Reshaping a minibinder against octopus Cathepsin L1-like

A loop tryptophan is the most distinctive residue of this site on Cathepsin L1-like from Octopus vulgaris, where loops border strands of mixed polar and nonpolar character.

The target sequence is: MNCLRCWISSLDQKQVCKYDSRKVVTFVSSYINVNQRERALQVAVAGVGPISAAIDAHSKAFQFYKHGIYKRNDCNHQANHAILVVGYGTENGQDYWLVKNSWGQRWGDHGYIKMARNYNNMCSIATLASYPILR

The starting binder, an 86-residue helical protein, is: MSDFLAKFLLTDEEFRAHPVVRRYGPPLLEEVDRAAALSGEEQFRSLMVIHAVLAERDADALAAALWADPARFLRQLRRYVEEERQ

Modelled complex:
Amino acid sequence: MNCLRCWISSLDQKQVCKYDSRKVVTFVSSYINVNQRERALQVAVAGVGPISAAIDAHSKAFQFYKHGIYKRNDCNHQANHAILVVGYGTENGQDYWLVKNSWGQRWGDHGYIKMARNYNNMCSIATLASYPILR
Amino acid sequence: MSDFLAKFLLTDEEFRAHPVVRRYGPPLLEEVDRAAALSGEEQFRSLMVIHAVLAERDADALAAALWADPARFLRQLRRYVEEERQ
């Protein structure tokens, strides 16, 4: 979760974000790459907030996901879509990333997907992970 | 383009009517032009910056359109900004 004006906060519009939208002409000026390891991604999600990541979203398995932990050995193809890693957890001994997609609330699990975490960087989720910096 | 992804494309009318396009389209033009001039991984990273702006504004429809057809999205935004200058 993040505040557009601070890029890190999931707070409501009354929070301590010093961003003044009335004066912004360009509010994104750079990004920071997360190291390409899942442990680094976990640290970034916990400390920064939502982290952009890149995956191949053209597979039928991904497009028709409904619920449960998405765990595949066939999704390390060239990225063509970005998603937000917004959290992580463990269910029944399986680590997962909580991922928000942009295909609406009817896709997946109310617009989210749980993707296997610590499963050899599944779908290359940590490979192009980044977050923007407002300047 | 698959039938699945085609459903996320926006018509020009839907695109230009979107509040985030109207508010943030002009400031995004520089990044749109940068993305259009790049290729490969560099272009993808530039598109991710645009996506981050859309995601922060809860503009899922625009984010879906961006990744459904990035080149189309970039053209739609550029055309919007050019038309608003008239």

All structures, and every rise or fall in binding, are computed predictions that no experiment has confirmed. Each design is made from the current lead, initially the starting binder, and compared with it.

1. The first design combines p.Phe44Ile and p.Ala64Leu. Binder Phe44, in helix 4, rests on target Ala54, Ala79, Asn80 and Leu128, while Ala64, in helix 5, grazes target Ser102 and Trp103. The design is expected to be a much weaker binder and is dropped. No reliable complex emerges, so the lost ring and crowding by leucine both remain possible causes.

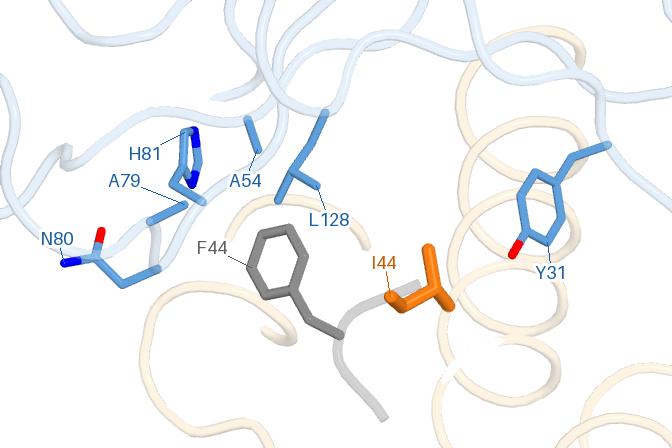
Binder p.Phe44Ile is overlaid on the earlier pose (old side chain gray, new orange), with target residues including Ala54, Asn80 and Leu128 in blue. Throughout, dashed lines are the polar contacts of just the one model drawn; some don't hold up in repeat predictions, and the text doesn't count them.

2. Next come p.Glu31Asn in helix 3 and p.Glu56Met in helix 4. Binder Glu31 has no lasting partner, and Glu56 touches target Leu4. This design is more likely to bind, by the model, and becomes the current lead. Asn31 lies against target Phe27 and Val28, hydrogen bonding to Thr26 and the Val28 backbone. Met56 meets target Trp7, Pro50, Leu84 and Pro132, a greasy patch that probably suits methionine better than a carboxylate. The binder also shifts, and its Arg34 bonds to the target Val28 backbone. Either mutation could be responsible.

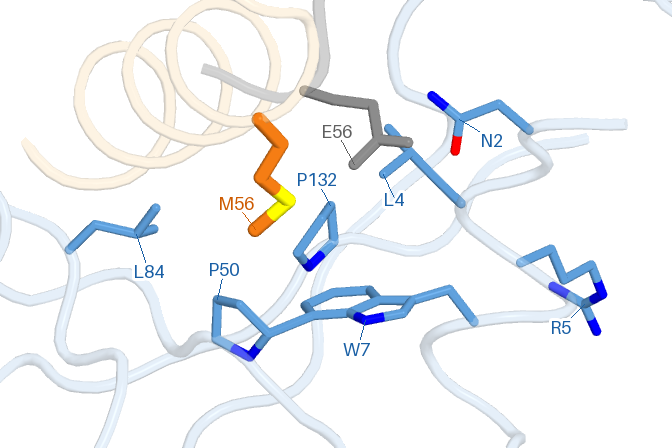
Binder p.Glu56Met is shown with target Trp7, Pro50, Leu84 and Pro132.

3. This design pairs p.Phe4Glu with p.Arg45Thr. Binder Phe4, in helix 1, contacts target Gln63 and Trp103. Arg45, in helix 4, lies along target Tyr31 and Leu128 and hydrogen bonds to Asn33. By the model, the result is far less likely to bind. Its placement is uncertain, but a charge beside tryptophan or threonine's short reach could each be costly.

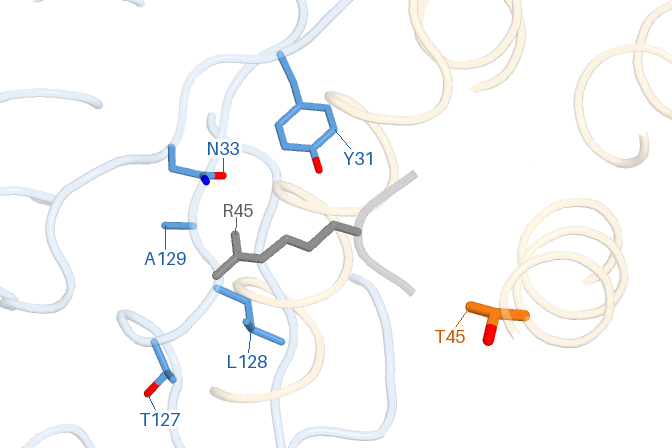
Binder p.Arg45Thr is overlaid on the earlier pose near target Tyr31, Asn33 and Leu128.

4. With p.Arg34Met and p.Met56Phe, the binder changes its helix 3 hydrogen bond donor to the target Val28 backbone and its methionine in the greasy patch. It is expected to be a much weaker binder. There is no dependable pose to inspect. Methionine cannot replace arginine's hydrogen bond, and a rigid ring may not fit where a flexible chain does.

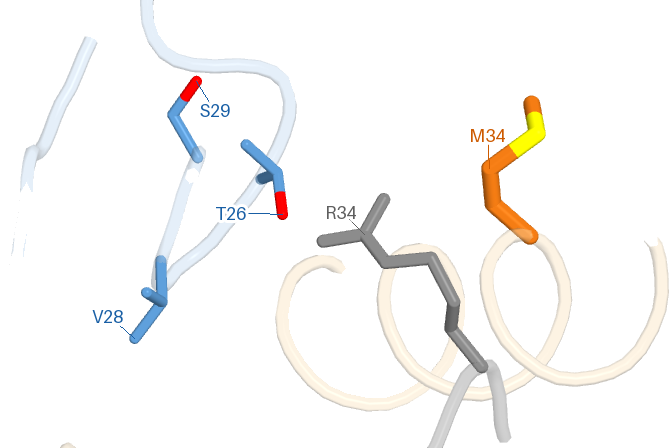
Binder p.Arg34Met is overlaid on the earlier pose near target Thr26, Val28 and Ser29.

5. The mutations here are p.Leu28Gly and p.Asp60Glu. Binder Leu28, in helix 3, touches target Phe27, while Asp60, in helix 5, forms a salt bridge with target Lys100 and contacts Ser102. Binding is far less likely, by the model, and no clear arrangement emerges. Since glutamate keeps the charge, the likelier cause is glycine, which removes a nonpolar side chain and tends to destabilize helices.

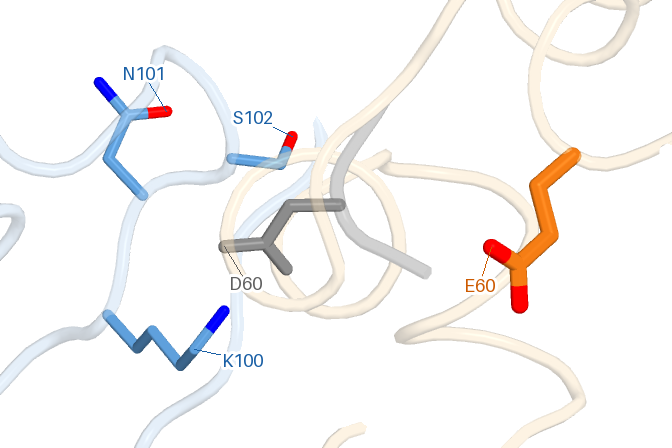
Binder p.Asp60Glu is overlaid on the earlier pose near target Lys100 and Ser102.

6. In p.Asn31Ala with p.Met56Glu, the outgoing asparagine hydrogen bonds to target Thr26 and Val28, and the methionine occupies the greasy patch. This is expected to be a weaker binder. Ala31 keeps only target Phe27. Glu56 gains a salt bridge with target Arg5 but retains just Leu84 from the patch. The ion pair apparently cannot offset the lost packing and hydrogen bonds.

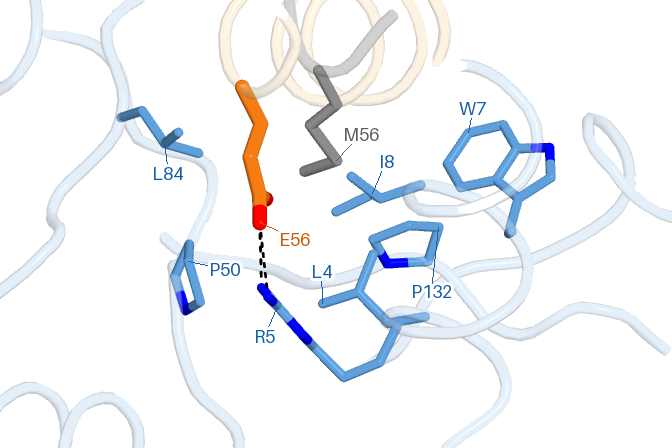
Binder p.Met56Glu is shown with target Arg5, Trp7, Leu84 and Pro132.

7. The next pair is p.Glu42Leu and p.Trp67His. Binder Glu42, in helix 4, only brushes target Tyr31. Trp67, in helix 5, covers target His81 and Ala82 and hydrogen bonds to the Asn80 backbone. The design is much less likely to bind, by the model. Without a trustworthy pose the cause is uncertain, though histidine may be too small and polar to replace tryptophan.

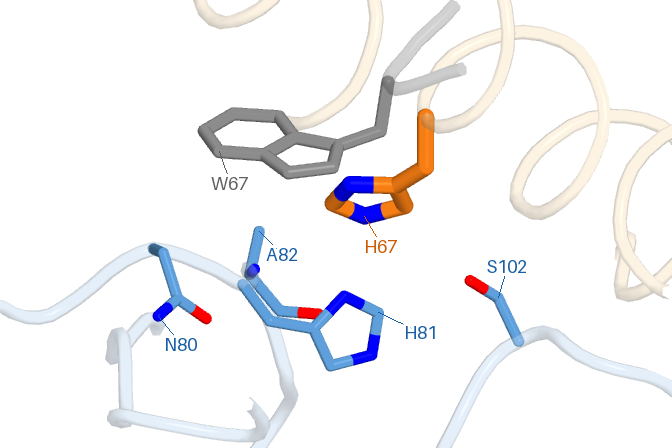
Binder p.Trp67His is overlaid on the earlier pose near target Asn80, His81 and Ala82.

8. Here p.Phe4Met replaces the ring against target Gln63 and Trp103, and p.Leu28Ile replaces the leucine against target Phe27. The design is expected to bind about as well, so the current lead stays. Ile28 still contacts target Phe27, and Met4 keeps target Trp103, now joined by binder Met1. Both positions seem to accept another sizeable nonpolar side chain.

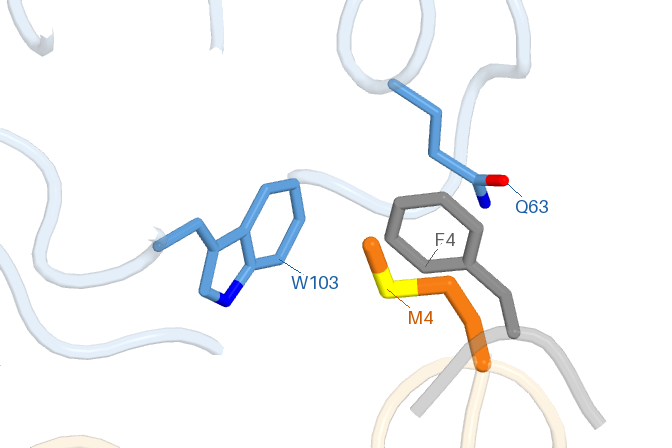
Binder p.Phe4Met is shown with target Gln63 and Trp103.

9. Two aromatics change in p.Phe4Gln and p.Trp67Ala, the first touching target Gln63 and Trp103, the second target Asn80, His81 and Ala82. A much weaker binder is expected. Gln4 scarcely reaches target Gln63, and Ala67 has no stable contact. The binder moves, and its Leu5, Arg34 and Arg45 each lose a contact, suggesting that one or both rings hold the wider interface in place.

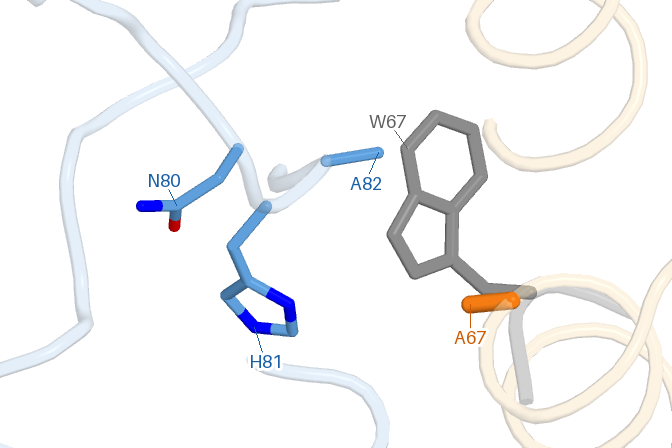
Binder p.Trp67Ala is shown with target Asn80, His81 and Ala82.

10. Neighbors in helix 4 change with p.Leu54Met and p.Ala55Gly. Binder Leu54 touches target Phe27, and Ala55 skims target Leu84 and Lys100. By the model, binding is about equally likely, and neither mutation is kept. Met54 preserves the leucine's contact, while Gly55 just brushes target Lys100, so alanine probably contributes little. Binder Arg34 loses its hydrogen bond without evident cost.

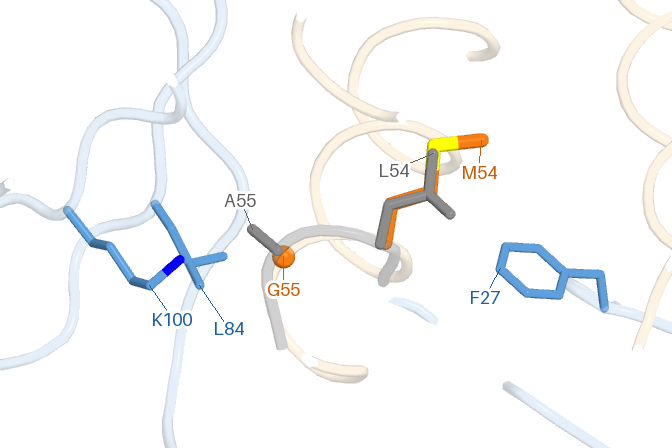
Binder p.Ala55Gly and p.Leu54Met are shown with target Phe27, Leu84 and Lys100.

11. Helix 3 receives p.Glu30Ala and p.Asn31Asp. Both old residues hydrogen bond to target Thr26, and Asn31 also engages target Phe27 and Val28. This is expected to be a comparable binder, leaving the current lead in place. Ala30 makes no lasting contact, Asp31 only grazes target Val28, and binder Arg45 leaves target Tyr31. These hydrogen bonds look dispensable, which points indirectly to Met56 in designs 2 and 6.

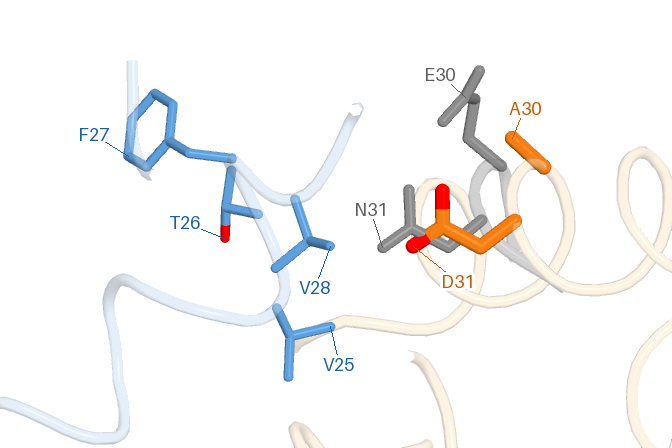
Binder p.Asn31Asp and p.Glu30Ala are shown with target Thr26, Phe27 and Val28.

12. Helix 4 receives p.Ala55Met and p.Arg57Leu. Binder Ala55 hardly reaches target Leu84 and Lys100, and Arg57 leans on target Phe27. The design is expected to be a stronger binder and becomes the current lead. Met55 extends across target Leu84, Lys100, Asn101 and Ser102, plausibly filling vacant space. Leu57 offers target Phe27 a wholly nonpolar partner. Their contributions cannot be separated.

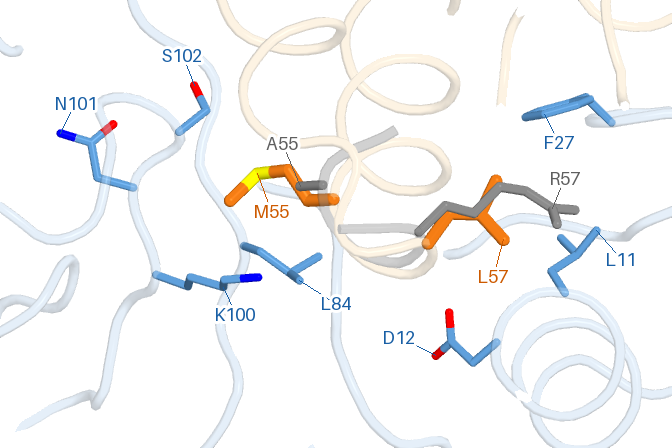
Binder p.Ala55Met and p.Arg57Leu are shown with target Phe27, Leu84, Lys100 and Ser102.

13. This design carries p.Met1Ser and p.Met48Tyr. The binder's terminal Met1 brushes target Ala57 and Gln63. Met48, in helix 4, sits on target Ala53, Ala54 and Leu128, its backbone hydrogen bonding to Ser52. It is less likely to bind, by the model. Tyr48 keeps that bond, adds one to the target Leu128 backbone and trades contact with Ala53 for Ser52. Binder Phe44 loses target Asn80, so the bulkier ring may disturb nearby packing.

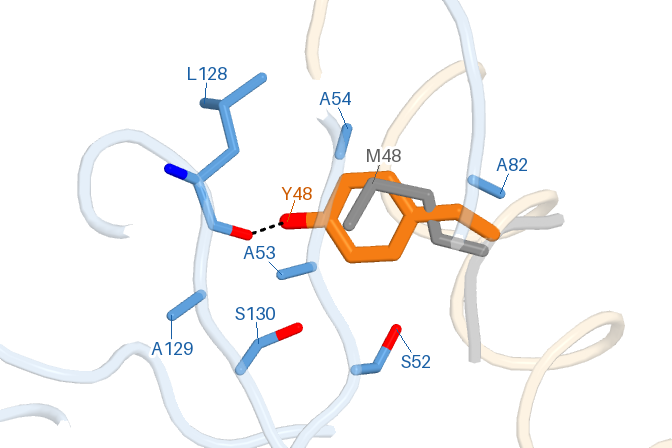
Binder p.Met48Tyr is shown with target Ser52, Ala53, Ala54 and Leu128.

14. Next are p.Phe44Tyr and p.Val49Ile, both in helix 4. Binder Phe44 contacts target Ala54, Asn80 and Leu128, and Val49 contacts target Val28, Tyr31 and Pro132. Expected binding is essentially unchanged, and the current lead stays. Ile49 adds target Ser130 and Tyr131. Tyr44 hydrogen bonds to the target Ala79 backbone but gives up Ala54 and Asn80, so gains and losses may cancel.

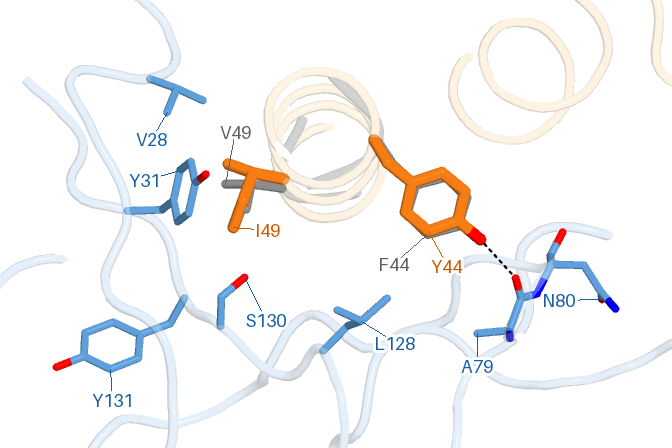
Binder p.Val49Ile and p.Phe44Tyr are shown with target Val28, Tyr31, Ala79 and Leu128.

15. In p.Phe4Leu with p.Asp58Asn, the old ring touches target Gln63 and Trp103, and the loop aspartate grazes target Lys100. The design is about as likely to bind, by the model, and is not adopted. Both replacements keep those contacts, and binder Leu57 picks up target Val24. Position 4 again seems to need nonpolar bulk more than aromaticity.

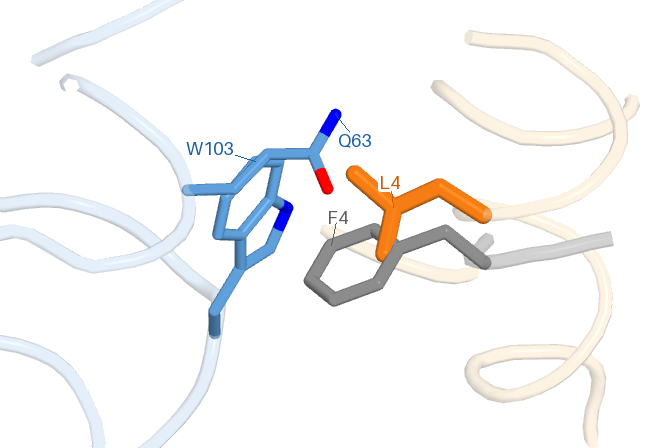
Binder p.Phe4Leu is shown with target Gln63 and Trp103.

16. This design joins p.Glu14Gln and p.Asp60Pro. Binder Glu14, in helix 2, has no regular target partner, while Asp60 pairs with target Lys100 and touches Ser102. A similarly strong binder is expected, and neither mutation is kept. Pro60 retains only target Ser102, and binder Met55 loses target Leu84. The salt bridge appears optional, though the contacts do not explain why these losses are tolerated.

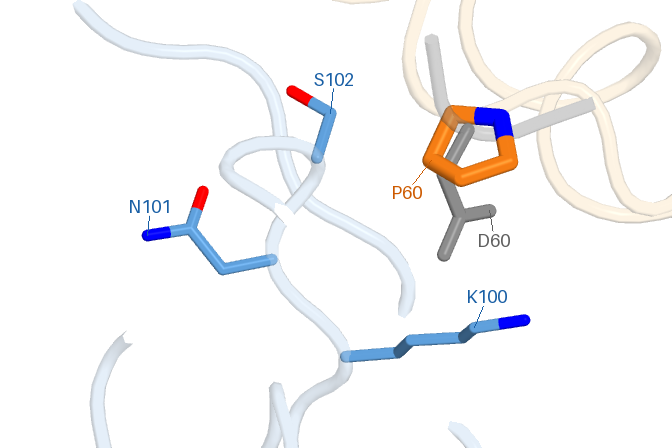
Binder p.Asp60Pro is shown with target Lys100, Asn101 and Ser102.

The best overall is design 12, carrying p.Glu31Asn, p.Ala55Met, p.Glu56Met and p.Arg57Leu. It is expected to be a much stronger binder than the start, and its interface is predicted with confidence.

Its sequence is: MSDFLAKFLLTDEEFRAHPVVRRYGPPLLENVDRAAALSGEEQFRSLMVIHAVLMMLDADALAAALWADPARFLRQLRRYVEEERQ

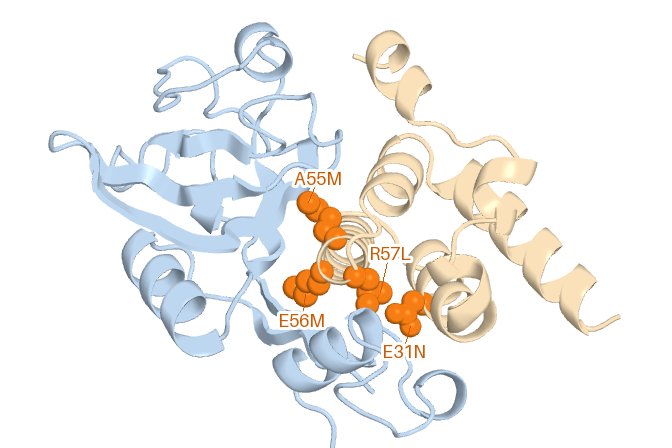
The final complex shows the target in pale blue and the binder in pale orange, with side chains changed from the start as orange spheres.

For this target, the predictions favor broad nonpolar contact along binder helix 4. Both gains include a flexible methionine near target Leu84, with binder Met56 also reaching target Pro50 and Pro132, and Met55 reaching target Lys100 through Ser102. Binder Phe44 and Met48 cover target Ala54 and Leu128, while valine or isoleucine at 49 suits target Val28 and Tyr31. Around that helix, the predictions favor sizeable nonpolar residues at binder 28 and 57 against target Phe27, phenylalanine, methionine or leucine at 4 against target Trp103, and tryptophan at 67 over target His81 and Ala82.

They disfavor polar residues at binder 4, glycine at 28, isoleucine at 44, threonine at 45, tyrosine at 48, glutamate or phenylalanine at 56, and smaller residues at 67, although each is seen only alongside a second mutation. The polar contacts of binder 30, 31 and 60 appear negotiable, so the predictions favor well-fitted nonpolar packing over an extra hydrogen bond or salt bridge.